Target, a leishmanolysin-like peptidase from Pleuronectoidei (possibly a single domain of it): MTSLPALRLWVGTLVVMLVAEPPGALQKCIFDEVQAQVRVVRAARINPHSPPDEPTPAPLTGPRHQRSSLGEMTPSAPASPQPIRIHTWIPRESDHLSDAEKGRLEAAVEEAVRVVSSLLSVNRVVGPLLLSRDVNKYCKFVWSNSRTSNYNRCGRANNNYRNETCLDVTIPDQHLSGCDIYPEPDSPLRTVLRPEGAGLPDTDFLLYLHTQSTDKCRAEPSVLAYAAHCQTDTQGRPVAGVVVICRDRLSEAAYNHQATVQTVIHELFHRSGLL

Starting design, a minibinder of 94 residues: GDEARDGVIVTEEQKKEIIHAANLVVNLAKQFDSDKARVVIAKGEELIADPTHKNARIVLKAQKDHIADLKDNGQDSGKVEELYGYLKFIKDDL

Co-folded model of the target and the binder:
Amino acid sequence: MTSLPALRLWVGTLVVMLVAEPPGALQKCIFDEVQAQVRVVRAARINPHSPPDEPTPAPLTGPRHQRSSLGEMTPSAPASPQPIRIHTWIPRESDHLSDAEKGRLEAAVEEAVRVVSSLLSVNRVVGPLLLSRDVNKYCKFVWSNSRTSNYNRCGRANNNYRNETCLDVTIPDQHLSGCDIYPEPDSPLRTVLRPEGAGLPDTDFLLYLHTQSTDKCRAEPSVLAYAAHCQTDTQGRPVAGVVVICRDRLSEAAYNHQATVQTVIHELFHRSGLL
Amino acid sequence: GDEARDGVIVTEEQKKEIIHAANLVVNLAKQFDSDKARVVIAKGEELIADPTHKNARIVLKAQKDHIADLKDNGQDSGKVEELYGYLKFIKDDL
């Protein structure tokens, strides 16, 4: 057995190459098209060690720690990367699944997640994973002068703000950070627009499992699934996404377990950018 | 030149937004000692008293002159520029 660091690098590189090669040009075109349509939300940098020209945000409501769960570097000695922790979630939009369809979906995705987690290591999220709210959705005006205390904070709420989405999936509030409004550029006065959710403990990537008979599913019978990521940390690592499983491929007559597992593995490597 | 929009009807909620922005503009301008800042204060107080599209446009013009004056004197105009952008945003949303 090679040394542990060399083996992990070698195996990760080899598996990515093997997983990435077999798909036809059609599957790659669909993935690129879908991801291009997605507005990716990047975590805001909230760190007391931020450059001097970035305002430190007001303390978060409640007794919570710093928001380091989305890629903030700690001042301690660098941690070694560890196996990625992928949490799966079936959104309410997929609550129409039969118990059999749900069982097949969960079995295939669980197997795919085990494979990916055995092959990929990341700098783990500290504390619960919290997804970001898109300032361009909840905010009409952002303070843009770096000399103000509330630089990059929202000054005026979008009164039509509803929720965050990833493709057709509504992200539950419990998975989302809070957002605040700072009506003055240099005052700590704020209004809570949305409270912070509990987040997801022990999670580095959140995967929504959506099922639907989409136009892509109907137009391309050979496509079993497709995916996109919607959220990244401050360093650009994807932290949440959705896989859309074409629902008719989950029926007893159509279901192919090994093909489904392989497709989900491919989507996790290709769209997640985990490598 | 957006004088054509000076007749726009301003709702009570929009008036509150204008007055909020105008108070920020006036309070910042009071931190300066110049003739251009005094014009911003005077026009800003008129806007607080009568929150209309026309009065917001007049304040924006005064702020533009104040910004130019600050730059001509080598003074930092960044905070005035930010509140110019904010008031302009409010006016354009009318």

The target site combines strand residues, including K140, F141 and R156, with loops carrying W143 to R147 and P183 to D186. It offers aromatic and proline surfaces among charged side chains, and the binder meets it mainly through helices 2 and 5. Structures and outcomes alike are computed rather than measured, each effect coming from a comparison of modelled interfaces. All substitutions are in the binder.

## Variant 1

For K79→Q with F89→W, the prediction is a regression from the running best, here the starting design. Both positions lie on helix 5, where K79 forms a salt bridge with target D186 and F89 rests against target K140 and F141. The variant cannot be placed reliably. Glutamine lacks the charge for that bridge and tryptophan needs more room, so either could be responsible.

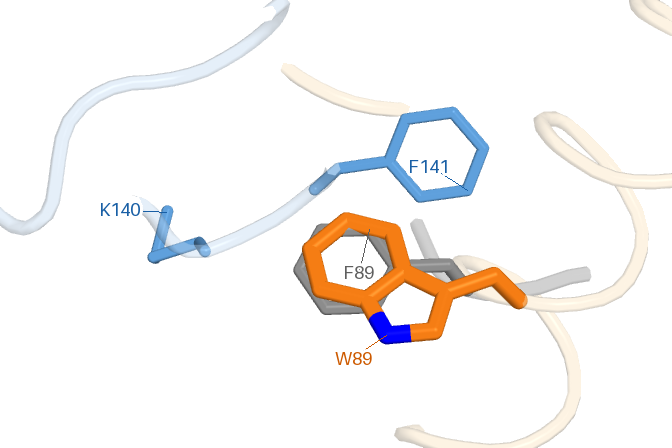
F89→W beside target K140 and F141, with the old side chain gray, the new one orange and target residues blue. Dashes in these pictures mark polar contacts in a single prediction; the description keeps to bonds found in a majority of the models.

## Variant 2

When G78→D is applied, contact with the target is predicted to weaken. G78, on helix 5, hydrogen-bonds through its backbone to target N145, and the variant's position is uncertain. A close backbone approach may leave little space for a charged side chain.

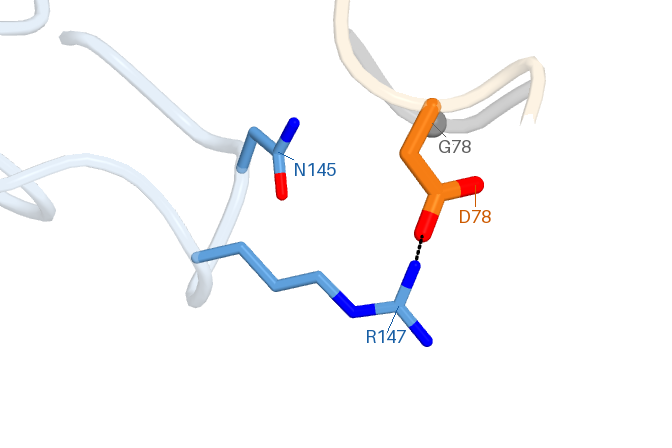
G78→D with target N145 and R147.

## Variant 3

With Y86→R in place, the target is expected to be engaged far worse than by the running best. Y86, on helix 5, lies against target F141, W143 and R156, whereas the arginine variant has no dependable placement. The likely costs are the loss of a ring from an aromatic patch and a new positive charge near the target's own arginine.

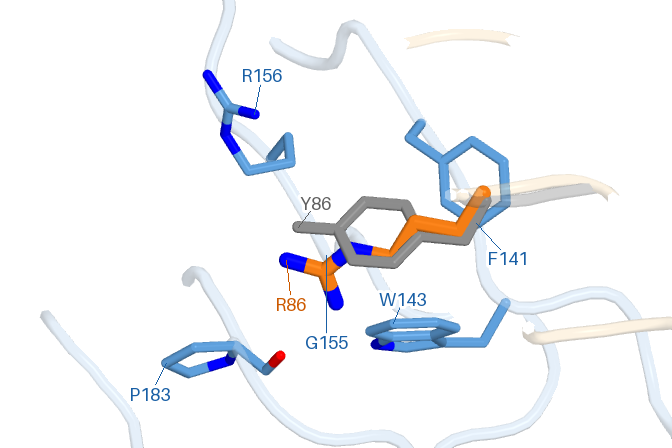
Y86→R, laid onto the earlier design's pose, with target F141, W143, G155, R156 and P183.

## Variant 4

In the variant with L24→E and K79→N, predicted recognition of the target is far poorer than in the running best. L24, on helix 2, touches target E184 and P185, and K79 pairs with target D186. No clear binding arrangement emerges. Adding an acid and removing a base both seem ill suited to this acidic loop, though their effects cannot be separated.

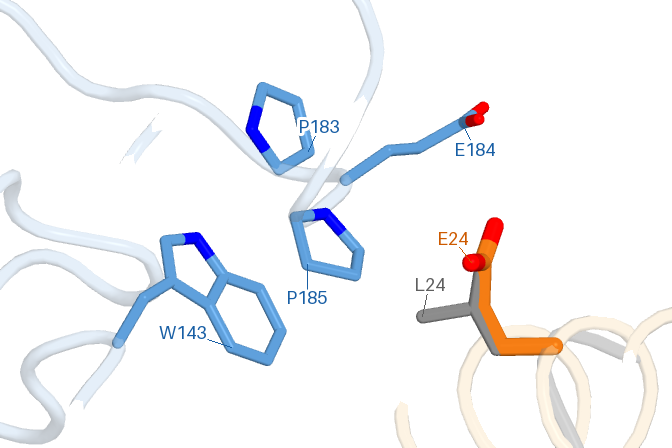
L24→E, overlaid on the earlier design's pose, with target W143, P183, E184 and P185.

## Variant 5

The pair E82→R and D93→A gives a predicted regression from the running best. On helix 5, E82 nestles against target W143, S144 and N145, hydrogen-bonding to the backbone of the last two and to the S144 side chain. D93 only grazes target K140. The variant's placement is unresolved. Arginine cannot accept hydrogen bonds as a carboxylate does, which makes it a plausible cause, but D93→A may contribute.

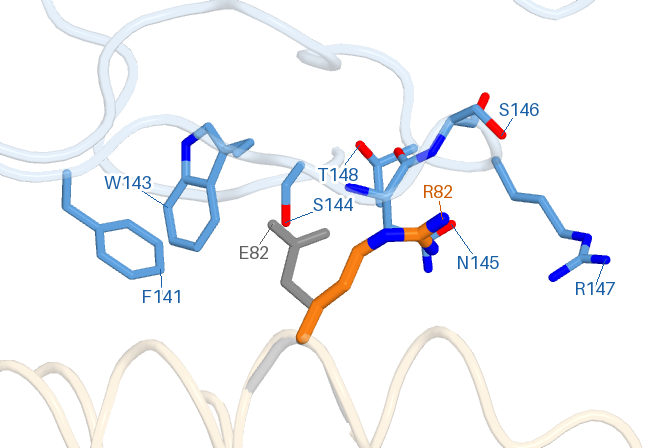
E82→R, set on the earlier design's pose, with target F141 and W143 through T148.

## Variant 6

When E45→Q, T52→S and Y86→F are applied, modelled contact with the target strengthens. Position 45, on helix 3, and position 52, in a loop, have no steady contact with the target before or after. F86 keeps the tyrosine's contacts with target F141 and W143, though not the one with R156 in this model. Shedding the hydroxyl may suit the hydrophobic patch, but no substitution is tested alone. All three are carried forward in the new running best.

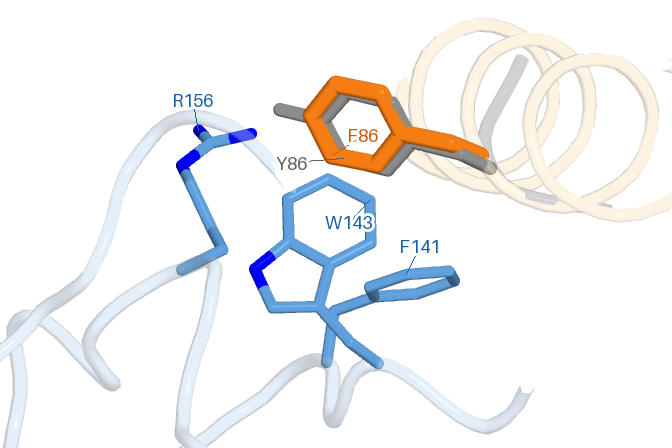
Y86→F with target F141, W143 and R156.

## Variant 7

With E17→F, D76→N and F89→H in place, predicted engagement is far worse than for the running best. There, E17 on helix 2 forms a salt bridge with target R156, the loop residue D76 forms one with target R147, and F89 touches target K140, F141 and R156. The variant has no trustworthy placement. Removing the acidic partners of both arginines could explain the loss, although the histidine may also play a part.

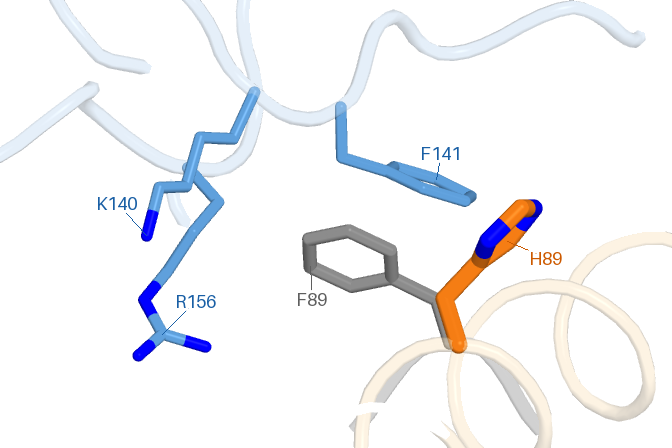
F89→H, laid onto the earlier design's pose, with target K140, F141 and R156.

## Variant 8

In the variant with E17→D, F86→M and D93→Y, predicted recognition is far poorer than in the running best, and the new contacts cannot be established. Aspartate keeps the charge of E17 but may not reach target R156. Methionine offers target F141 and W143 a flexible chain in place of a ring, and tyrosine replaces an acid at the fringe of target K140. Any of these could matter.

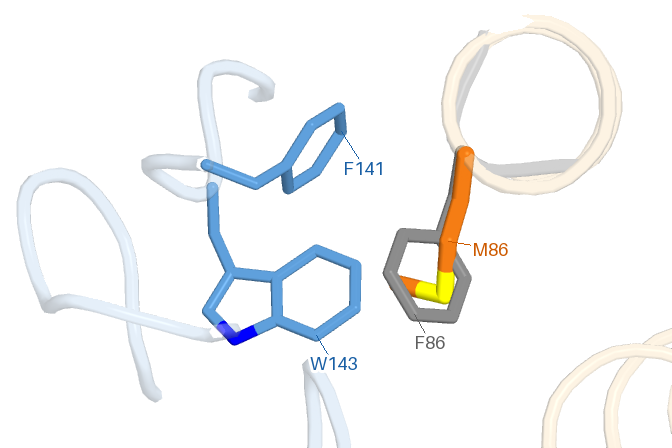
F86→M, overlaid on the earlier design's pose, with target F141 and W143.

## Variant 9

For K79→R alone, the prediction is an improvement on the running best. R79 retains the salt bridge with target D186. Elsewhere, binder H20 shifts its packing from target P183 to E184, and binder E17 loses its packing against target R156. These shifts do not clearly explain the gain, though arginine's longer reach and broader hydrogen-bonding group may serve the bridge better. R79 is carried forward.

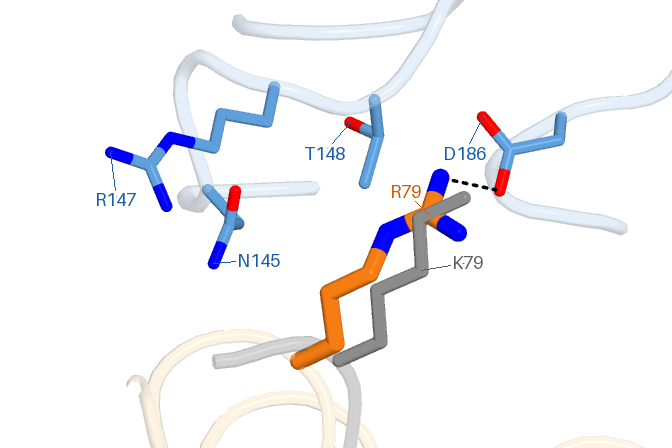
K79→R with target N145, R147, T148 and D186.

## Variant 10

When H20→I and L24→R are applied, contact with the target is expected to weaken sharply. These helix 2 residues touch target E184 and P185, respectively, and without them the binder's position is uncertain. Isoleucine gives up histidine's capacity for hydrogen bonding, while arginine puts a charge where leucine meets a proline ring. Nearby target acids apparently do not make up for the combined change.

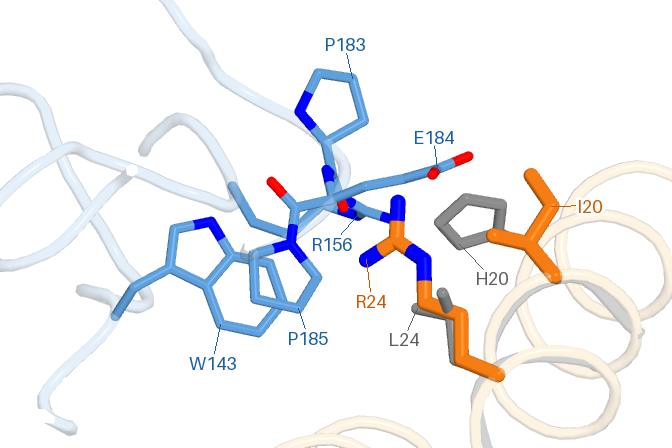
L24→R and H20→I, set on the earlier design's pose, with target W143, R156, P183, E184 and P185.

## Variant 11

With D76→N, L83→K and F89→Y in place, the target is predicted to be engaged far worse than by the running best. Asparagine cannot keep the salt bridge from D76 to target R147. Lysine adds a charge on helix 5 where L83 brushes target P185, and tyrosine enlarges the ring lying against target K140, F141 and R156. With no reliable model of the complex, the cause remains open.

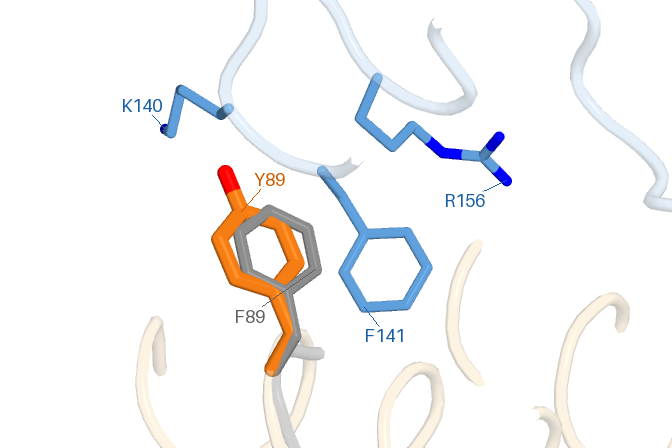
F89→Y, laid onto the earlier design's pose, with target K140, F141 and R156.

## Variant 12

In the H53→R variant, predicted recognition is about equal to that of the running best. Position 53, on helix 4, makes no lasting contact with the target as either residue, which fits the neutral result. Binder H20 gains packing against target P183 and a hydrogen bond to E184, without evident benefit. The substitution is not kept.

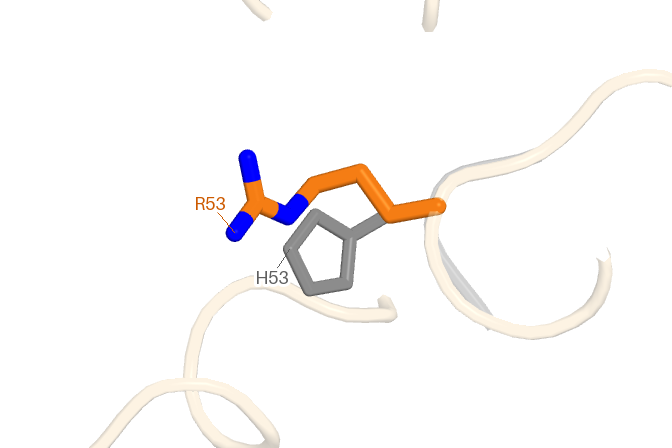
H53→R, with no target residue close enough to be drawn.

## Variant 13

The single substitution F86→V gives a large predicted regression. In the running best, F86 touches target F141, W143 and R156, while the valine variant cannot be positioned with confidence. Valine is hydrophobic but short, and probably cannot span this patch. Together with Y86→R, this suggests that the position needs a broad aromatic surface.

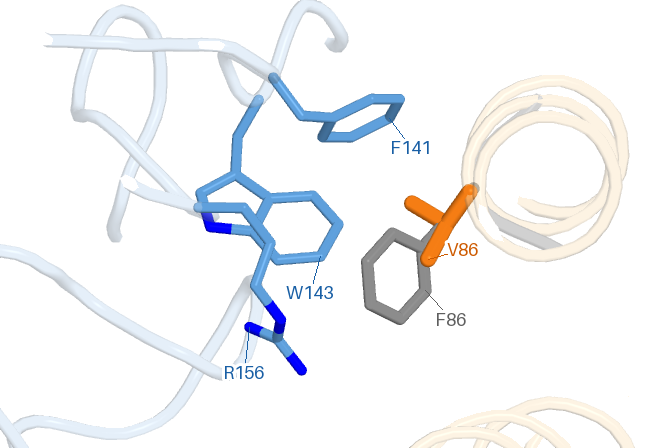
F86→V, overlaid on the earlier design's pose, with target F141, W143 and R156.

## Variant 14

When L24→K and F86→I are applied, predicted contact with the target weakens greatly. The binder loses the leucine against target P185 and the ring against target F141, W143 and R156, and its placement becomes unclear. Isoleucine may fall short as valine does, but the lysine could be costly too.

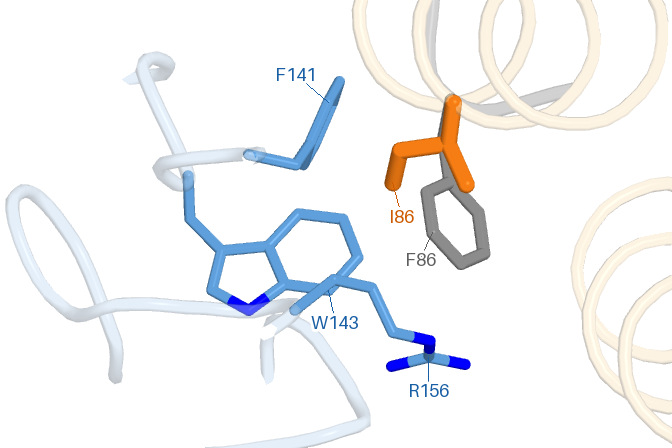
F86→I, set on the earlier design's pose, with target F141, W143 and R156.

## Variant 15

With L24→F and D93→A in place, expected engagement is far worse than for the running best, where L24 meets target P185 and D93 now forms a salt bridge with target K140. No firm arrangement is found for the variant. Phenylalanine may be too bulky beside the proline, and alanine cannot form the bridge, so either explanation is possible.

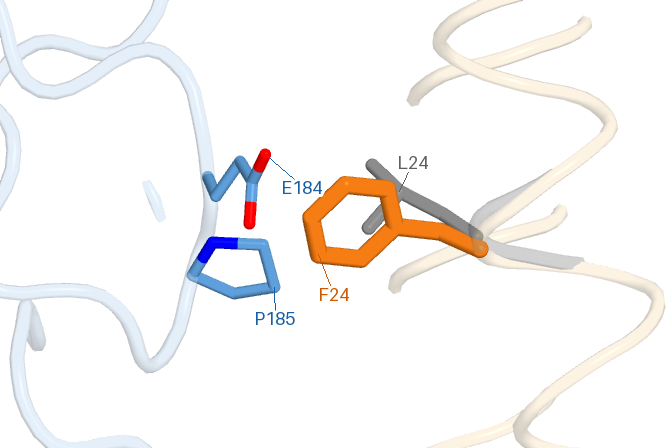
L24→F, laid onto the earlier design's pose, with target E184 and P185.

## Variant 16

In the variant with Q31→K and F89→S, predicted recognition is greatly improved over the running best. Position 31, on helix 2, has no steady target contact in either form. Whereas F89 touches target K140, F141 and R156, S89 touches F141 and hydrogen-bonds through its backbone to R156. Binder R79 gains a hydrogen bond to the backbone of target R147, and binder E82 gains one to target T148. Binder H20 moves from target E184 to P183, and binder F86 loses contact with target R156.

A smaller residue at 89 may let helix 5 settle more favorably, consistent with the poor showing of variants carrying tryptophan, histidine or tyrosine there. A contribution from K31 cannot be excluded. Both substitutions are carried forward.

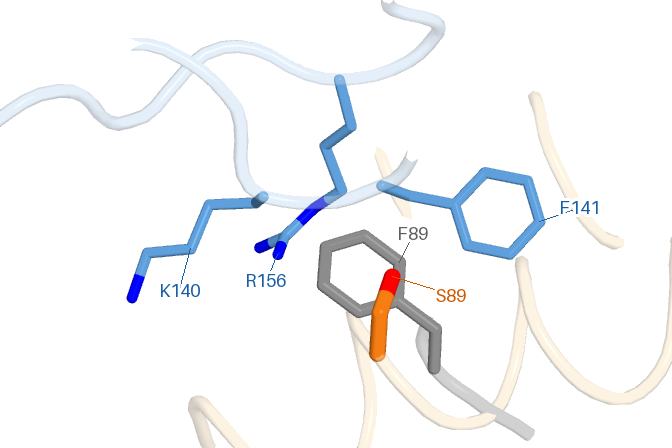
F89→S with target K140, F141 and R156.

## Final design

Variant 16 is the best overall, carrying Q31→K, E45→Q, T52→S, K79→R, Y86→F and F89→S. Its interface is modelled with confidence, and its predicted binding is far better than that of the starting design.

Final sequence: GDEARDGVIVTEEQKKEIIHAANLVVNLAKKFDSDKARVVIAKGQELIADPSHKNARIVLKAQKDHIADLKDNGQDSGRVEELYGFLKSIKDDL

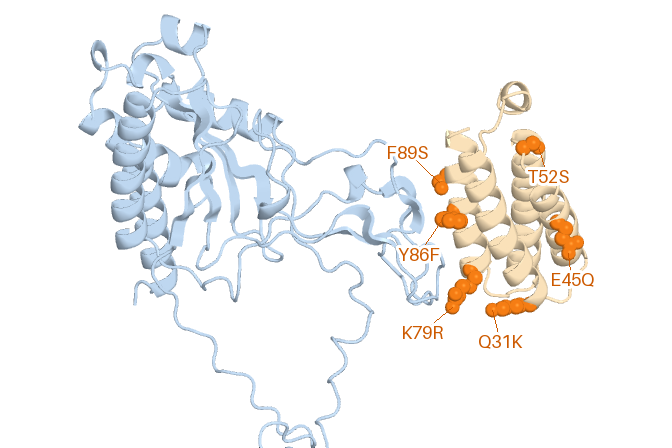
The final complex, with the target pale blue, the binder pale orange and side chains that differ from the start as orange spheres.

## What the target favors

The predictions favor a helix 5 that presents an aromatic ring at binder position 86 to target F141 and W143, with phenylalanine in the best design. Arginine is preferred to lysine at binder 79, opposite target D186. Small residues appear to suit the backbone contacts, with glycine at binder 78 beside target N145 and serine at binder 89 beside target R156, although serine is never tested alone. Binder L83 and I90 add packing against target W143 and R156, respectively.

Acids surround this core. Binder E82 hydrogen-bonds to target S144, N145 and T148, while salt bridges join binder E17 to target R156, binder D76 to target R147, and binder D93 to target K140 and R156. On helix 2, H20 and L24 meet target P183 and P185.

The clearest changes to avoid, each tested singly, are arginine or valine at binder 86 and aspartate at binder 78. On the weaker evidence of combined substitutions, the predictions also disfavor removing the interface acids or the positive charge at 79, replacing H20 or L24, and placing a ring at 89.